The target is DNA polymerase subunit beta from Alphaproteobacteria, possibly a single domain of it.

Target sequence: MIDERNIQQIGTLLAEAIGPSRIILFGSFARGDAREESDLDLLVVEPAVENRVREITRLQQLLRPLRIPVDLLVCSVAEMEERRTYSSGAIYWALQEGRIIHDSLG

Starting nanobody, numbered sequentially along the chain: QVQLVESGGGLVQPGGSLRLSCVDSRSISNIYSRNWYRQAPGKERELVAALFSTGTTKYADSVKGRFTISRDNAKNTVYLQMRDLKPEDTAVYYCNLFLRSVDYDDPWGQGTQVTVSS

Computed backbone of the complex, before any changes:
């Protein structure tokens, strides 16, 4: 079972690899209904995202040695602000009920 | 292409009940939540109920205890059971799916009218 120590470890690794960022835990671990097979859901907000697929791959490779099943969503600050007021996808729920585990966007 | 079709709306007296259905013609595996929204004349669309893949549900305060969201996976159907209906529940009700991707539009149904009047 993924625990708080693992979550903090992941947050630190991601923050060091990205620089200015906001990392939000959402999904079942944020709601408190996670099961043994549940992935850890994270939304990573970066100032800009040039290539989303490449960025997700880079961050997943960084996390691979931890052997923790993490499901990453990556968005830009602009995309986050667009989705904040409009109900659209998992980003809406991340912003409504997520827990910020790192915030260095300012 | 995902097509969502709502049904079950209609005219009902205060205190009555209706069950809305929403059929998803395709089985999508990347769904984060299945939702019901409503929009009353002159108002913004609001979330009424959400059903997450874990089975956890969430409701607007105005409908807690009166409405129940559920699903039947064999029929690719999500339901909204509405009880103790009030005139303020009058709206067009929409179902939609929130997907786990930022790159695809979330699918919406066309809506079904619910009218609660004496």

All structures and binding effects described here come from computation, and none has been measured.

## Round 1: F98K and R100I

Both replacements fall in the binder's CDR3. F98 rests against target S87, G89, Y92 and W93, while R100 forms salt bridges with target D41 and D71.

If you make F98K and R100I, predicted binding goes down, so the starting design remains the parent, the best design so far. The variant has no reliable docked position. Putting a charge beside aromatic rings and removing one from beside acids could each be costly.

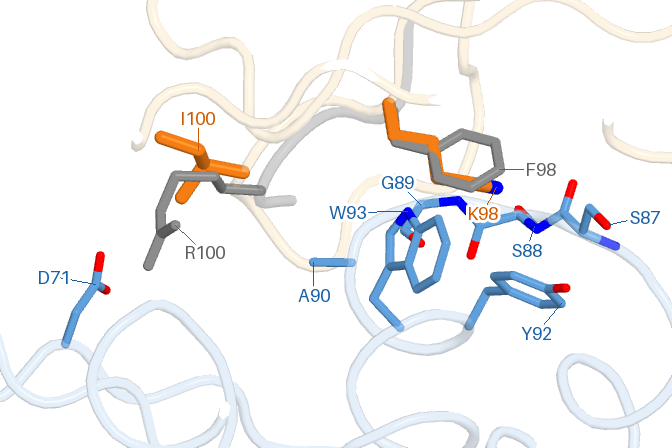
F98K and R100I near target D71, Y92 and W93, overlaid on the parent's pose, with old side chains gray, new ones orange and target residues blue. The close-ups each come from a single predicted structure, whose polar contacts are dashed; some don't hold up in repeat predictions, and the text doesn't count them.

## Round 2: I31V and R100S

Binder I31, in CDR1, has no lasting contact with the target, whereas R100 pairs with the two aspartates.

The double mutant is classed as lowering predicted affinity and is dropped. Its placement is uncertain. Serine is short and uncharged, making the missing salt bridges the likelier cause, though I31V may contribute.

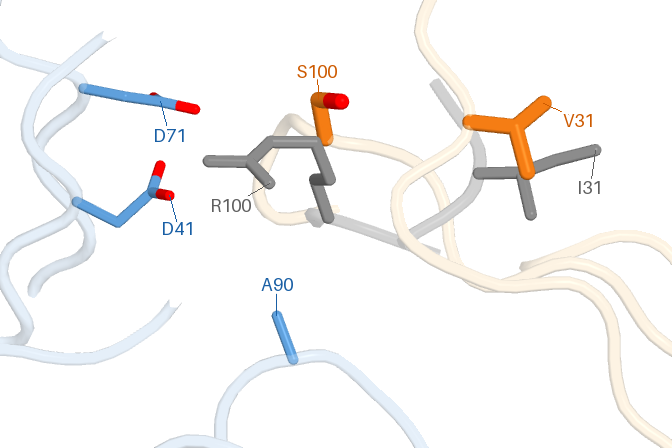
R100S and I31V, with target D41, D71 and A90.

## Round 3: L99I, R100S and D106N

In CDR3, L99 makes a backbone-to-backbone hydrogen bond with target A90, R100 holds its salt bridges, and D106 hydrogen-bonds to target S88 and the G89 backbone.

This variant's engagement with the target likely fades, and the parent stays. No dependable pose emerges. Loss of the arginine is again a suspect, but the other replacements could also disturb the loop.

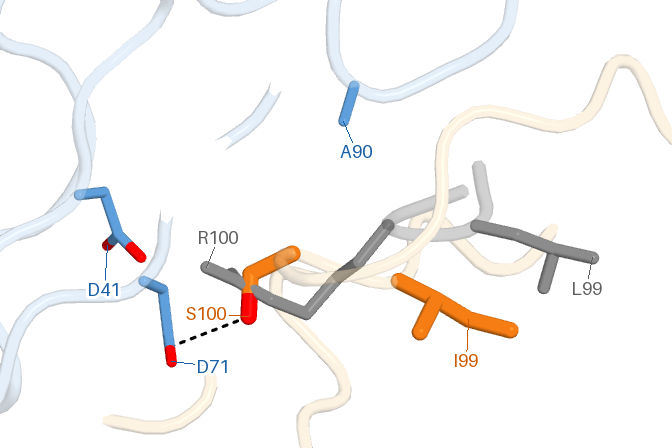
R100S and L99I, with target D41, D71 and A90.

## Round 4: V102L

V102, in CDR3, sits against target R52 and I91, and its backbone hydrogen-bonds to target R83.

With V102L, predicted binding stays put, and valine is retained. Leucine also reaches target L73, but the R83 bond disappears, as do a hydrogen bond from binder Y37 and packing from F98, both to target S87. Gains and losses seem to cancel.

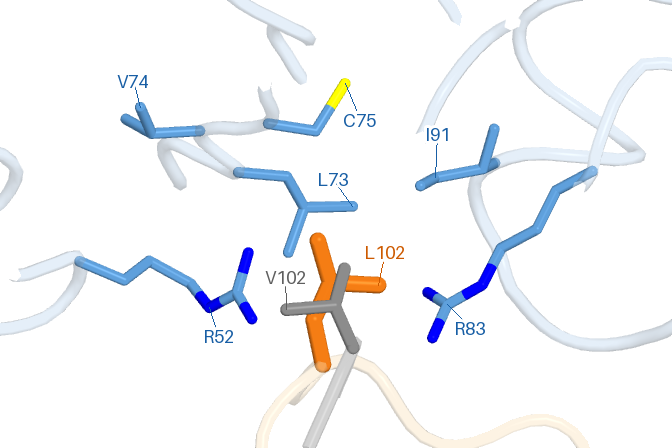
V102L among target R52, L73, R83 and I91.

## Round 5: Y32I, F52M and F98L

Y32, in CDR1, contacts target F26, G27, A90 and W93 and hydrogen-bonds to R31 and the G27 backbone. F52, in CDR2, lies against target R31 and W93, and F98 also touches W93.

The triple mutant is predicted to be affinity-reducing and is set aside. It cannot be placed with confidence. Removing three rings around one tryptophan may strip away too much packing, but no single replacement can be blamed.

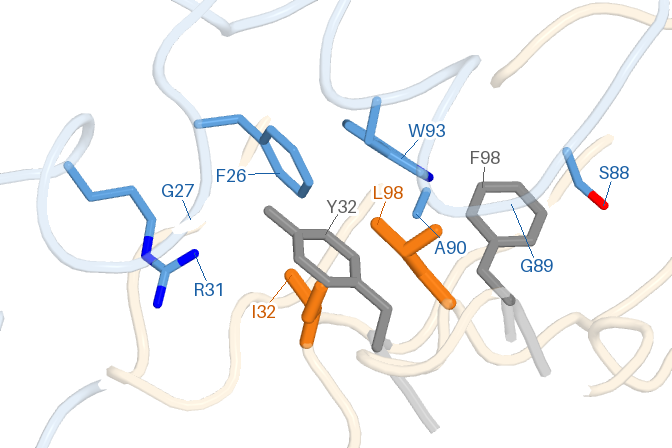
Y32I and F98L near target F26, G27, R31 and W93.

## Round 6: F52Y and K58R

These CDR2 residues both touch target W93. F52 also meets target R31, and K58 forms a salt bridge with target E97.

The variant's predicted hold on the target weakens, leaving the parent unchanged. Its docking is unresolved, so contacts offer no explanation. Both replacements are conservative, but an added hydroxyl or a broader charged group might fit poorly here.

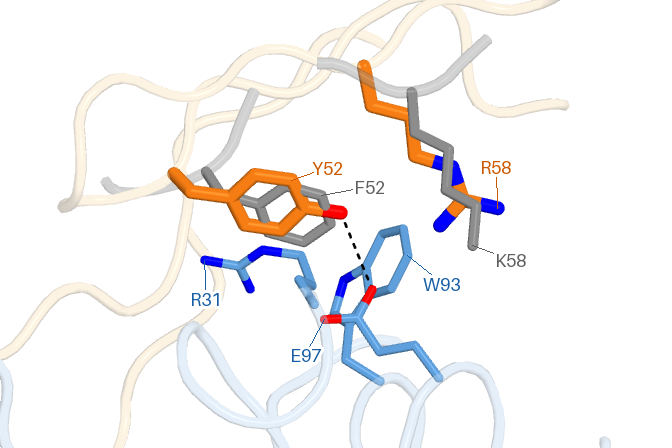
F52Y and K58R, with target R31, W93 and E97.

## Round 7: F52H and D106E

F52 covers target R31 and W93, while D106 bonds to target S88 and G89.

Making both replacements lowers predicted binding, and neither is kept. No trustworthy complex results. Histidine offers a smaller, more polar ring and glutamate moves the acid farther out, so either could spoil the fit.

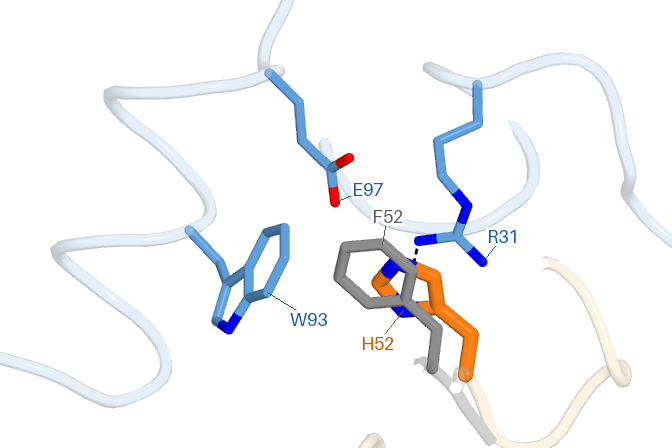
F52H beside target R31, W93 and E97.

## Round 8: F98L

This time F98, which touches target S87, G89, Y92 and W93, is replaced alone.

The prediction classes F98L as strongly affinity-enhancing, and it becomes the parent. Leucine nestles against target G89, A90 and W93. Binder Y37 gains a bond to the S87 backbone, V102 reaches target L73, and framework W108 meets target S88. Meanwhile, binder Y32 leaves A90 and W93, and S33 loses its bond to W93.

A smaller side chain may let the binder seat better against this stretch of the target. The result also suggests that the trouble in round 5 involved Y32I or F52M.

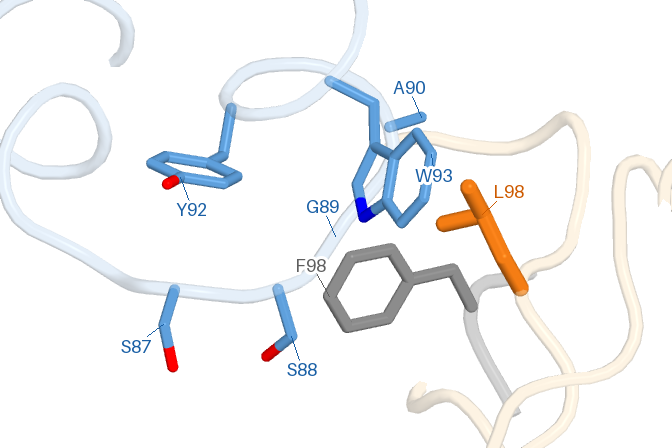
F98L against target G89, A90 and W93.

## Round 9: Y32N, L98P and D106R

In the new parent, Y32 still touches target F26 and G27 and bonds to G27 and R31. L98 contacts target G89, A90 and W93, and D106 only grazes G89.

Engagement likely falls sharply, and the variant is discarded. It has no credible pose. Asparagine lacks tyrosine's reach, proline constrains the backbone, and arginine reverses a charge, so several causes are plausible.

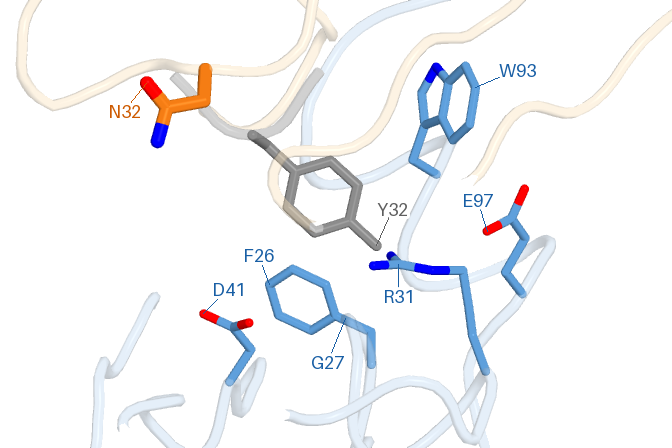
Y32N overlaid on the parent's pose, near target F26, G27 and R31.

## Round 10: V102L

With L98 present, V102 touches target R52, L73 and I91 and bonds to R83 through its backbone.

If you make V102L here, predicted binding hardly moves, and the parent stands. Leucine keeps the same packing partners, but the R83 bond goes, and binder D103 no longer presses against R52. The extra carbon appears to add little.

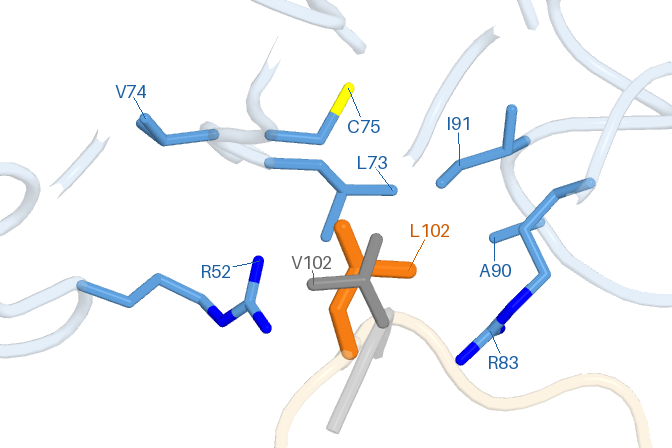
V102L with target R52, L73, R83 and I91.

## Round 11: D106M

Binder D106 makes only a glancing contact with target G89.

D106M is classed as greatly reducing predicted affinity, so aspartate stays. Methionine finds no stable partner, and the binder shifts. Y32 and K58 gain packing with target W93, and R100 bonds to the target D39 backbone, but V102 loses R52, L73 and I91. The aspartate may help organize CDR3, which would explain its importance despite so little direct contact.

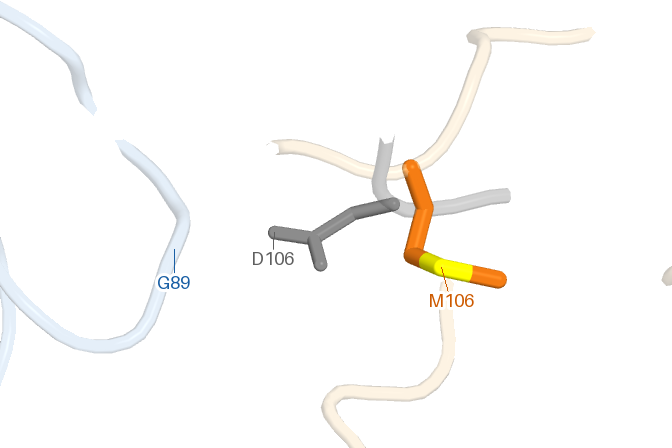
D106M near target G89.

## Round 12: S53G and L98G

S53, in CDR2, just brushes target R35, while L98 lies against target G89, A90 and W93.

This variant's engagement likely intensifies, making it the new parent. G53 has no persistent contact, and G98 only skims target S88 and G89. However, binder Y32 regains A90 and W93, and S33 recovers its bond to W93, while the D103–R52 and W108–S88 packing is lost. The vacated space may let CDR1 move in, although this round cannot separate the two glycines.

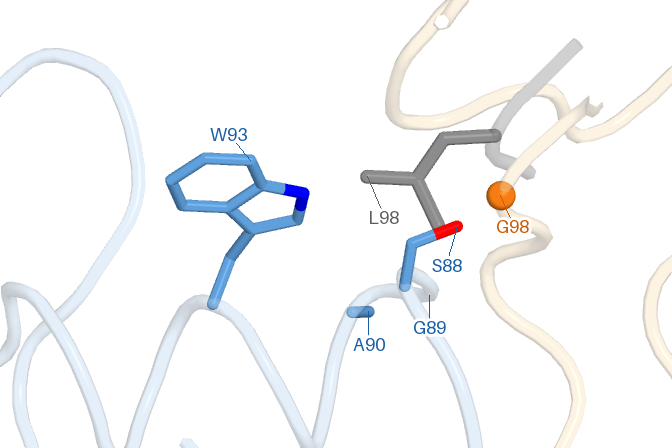
L98G beside target S88, G89, A90 and W93.

## Round 13: V102L

V102 now contacts target R52, L73, C75, E79 and I91, with its backbone bond to R83 intact.

Making V102L in this parent lowers predicted binding, and it is not adopted. Leucine retains R52, C75 and I91 but gives up L73, E79 and R83. Valine seems to fit this arrangement closely, so a replacement that was neutral before now has a cost.

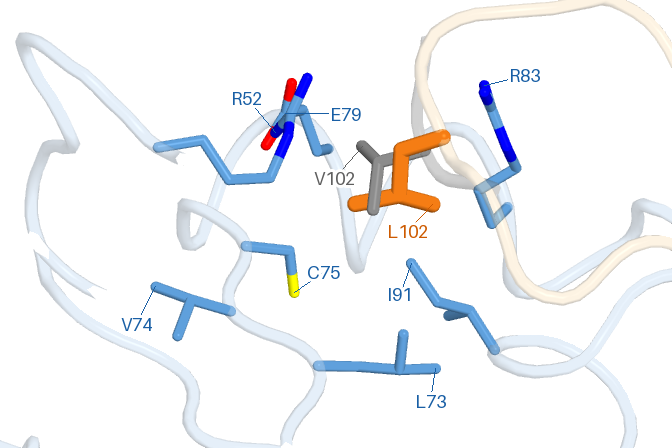
V102L among target R52, L73, C75, E79, R83 and I91.

## Round 14: G98L

G98 lies in faint contact with target S88 and G89. This replacement restores leucine while leaving G53 in place.

The mutant is predicted to be affinity-reducing, so G98 stays. Leucine recovers target G89, A90 and W93, and binder W108 returns to S88, but Y32 and S33 lose the contacts they regained in round 12. This isolates position 98: glycine is favored over leucine here, probably because leucine competes with CDR1 for room.

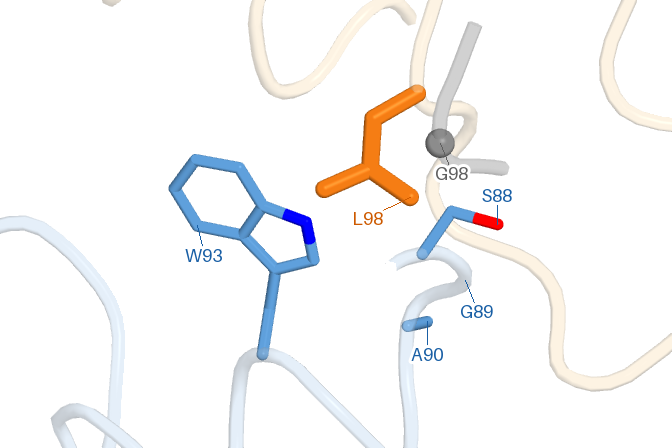
G98L against target G89, A90 and W93.

## Round 15: G55S, G98V and V102L

G55, in CDR2, has no regular target partner, and G98 skims target S88 and G89. V102 occupies the patch around target R52, L73 and I91 and bonds to R83.

Predicted engagement strengthens, and all three replacements pass into the parent. V98 contacts target G89, A90 and W93, L102 contacts R52, L73 and I91, and S55 stays clear. Binder T54 gains a hydrogen bond to target R35. Y32 loses A90, and binder S33 and A50 lose W93.

Unlike leucine, valine at 98 leaves Y32 touching W93, so it may balance packing against crowding. S55 might also steady CDR2, and no replacement can take sole credit.

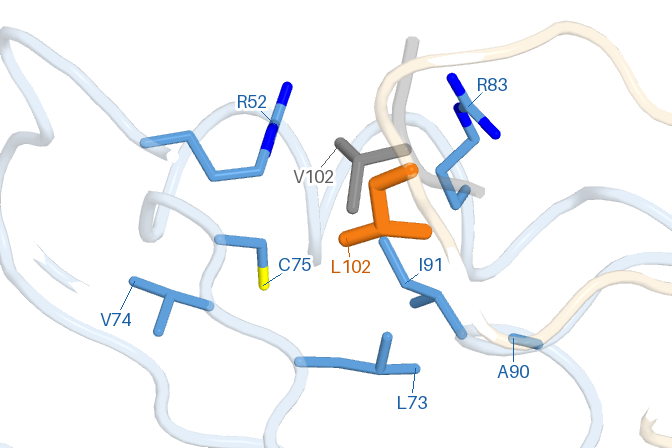
V102L with target R52, L73 and I91.

## Round 16: Y32Q and F52L

Y32 touches target F26, G27 and W93 and hydrogen-bonds to R31, E97 and the G27 backbone. F52 rests on target R31 and W93.

If you make Y32Q and F52L, predicted binding drops steeply, and the parent is kept. Q32 touches F26 and A90 but has none of tyrosine's hydrogen bonds, while L52 keeps its predecessor's partners. Binder S33 and A50 regain W93 and T56 meets R31, yet the T54–R35 bond and the T56–D33 and R100–D71 packing vanish. Losing tyrosine's network looks the likelier cause, though F52L may share it.

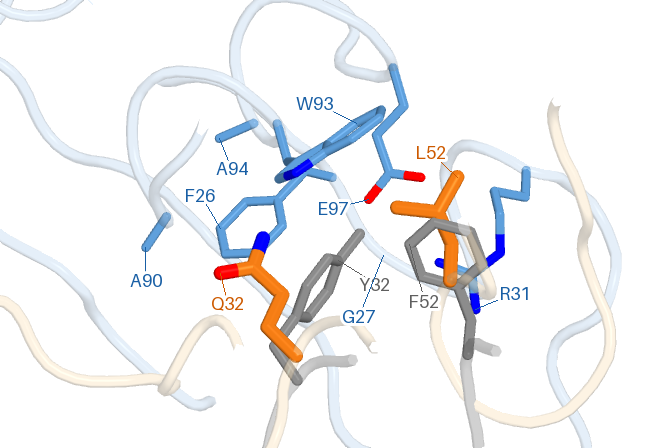
Y32Q and F52L near target F26, R31, A90, W93 and E97.

## Round 17: T54S and V98Q

Binder T54 hydrogen-bonds to target R35, and V98 sits against target G89, A90 and W93.

This mutant is classed as much weaker in predicted affinity and is dropped. No convincing pose is found. Serine retains a hydroxyl, so the longer, polar glutamine in a tight nonpolar site is the stronger suspect, though it is not tested alone.

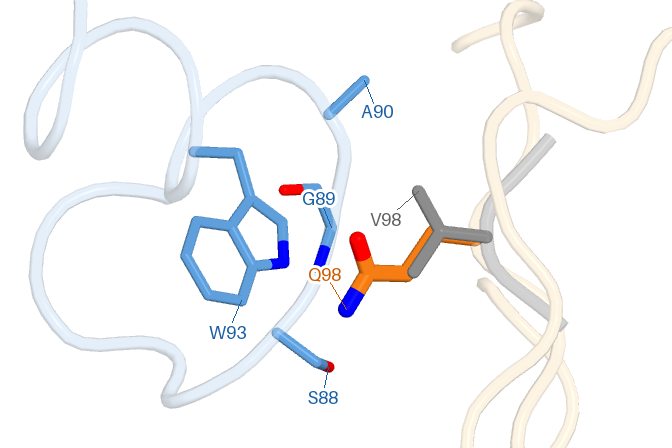
V98Q beside target G89, A90 and W93.

## What the target wants

The best design comes from round 15 and carries S53G, G55S, F98V and V102L. It has a confidently modelled interface and is predicted to bind far better than the start.

Final sequence: QVQLVESGGGLVQPGGSLRLSCVDSRSISNIYSRNWYRQAPGKERELVAALFGTSTTKYADSVKGRFTISRDNAKNTVYLQMRDLKPEDTAVYYCNLVLRSLDYDDPWGQGTQVTVSS

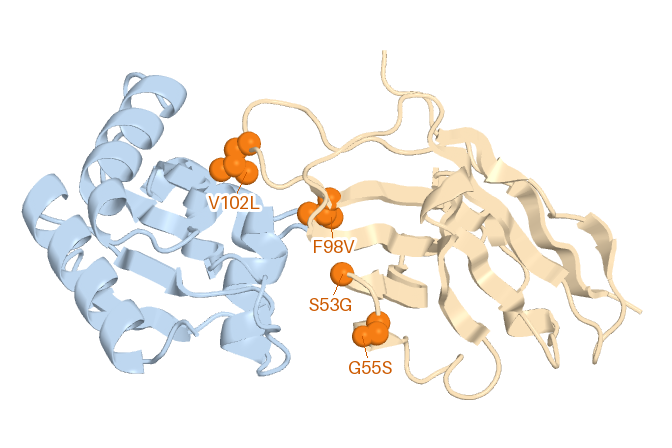
The final complex, with the target pale blue, the binder pale orange and side chains that differ from the start as orange spheres.

The predictions favor surrounding target W93 with binder Y32, L47, F52, K58 and a small, nonpolar residue at 98. Leucine beats phenylalanine there, glycine beats leucine, and valine serves in the best combination. Variants with lysine, glutamine or proline at 98 all fare worse.

They also favor keeping the aromatic Y32 and F52, and R100 opposite target D41 and D71, although these were only replaced alongside other residues. Position 102 suits valine or leucine, depending on the parent, against target R52, L73 and I91. Around the edges, binder D103 pairs with target R52, T54 and T56 bond to target R35 and D33, and Y37 and W108 meet target S87 and S88.

Above all, the predictions argue against crowding position 98 and against treating D106 as dispensable because it touches so little.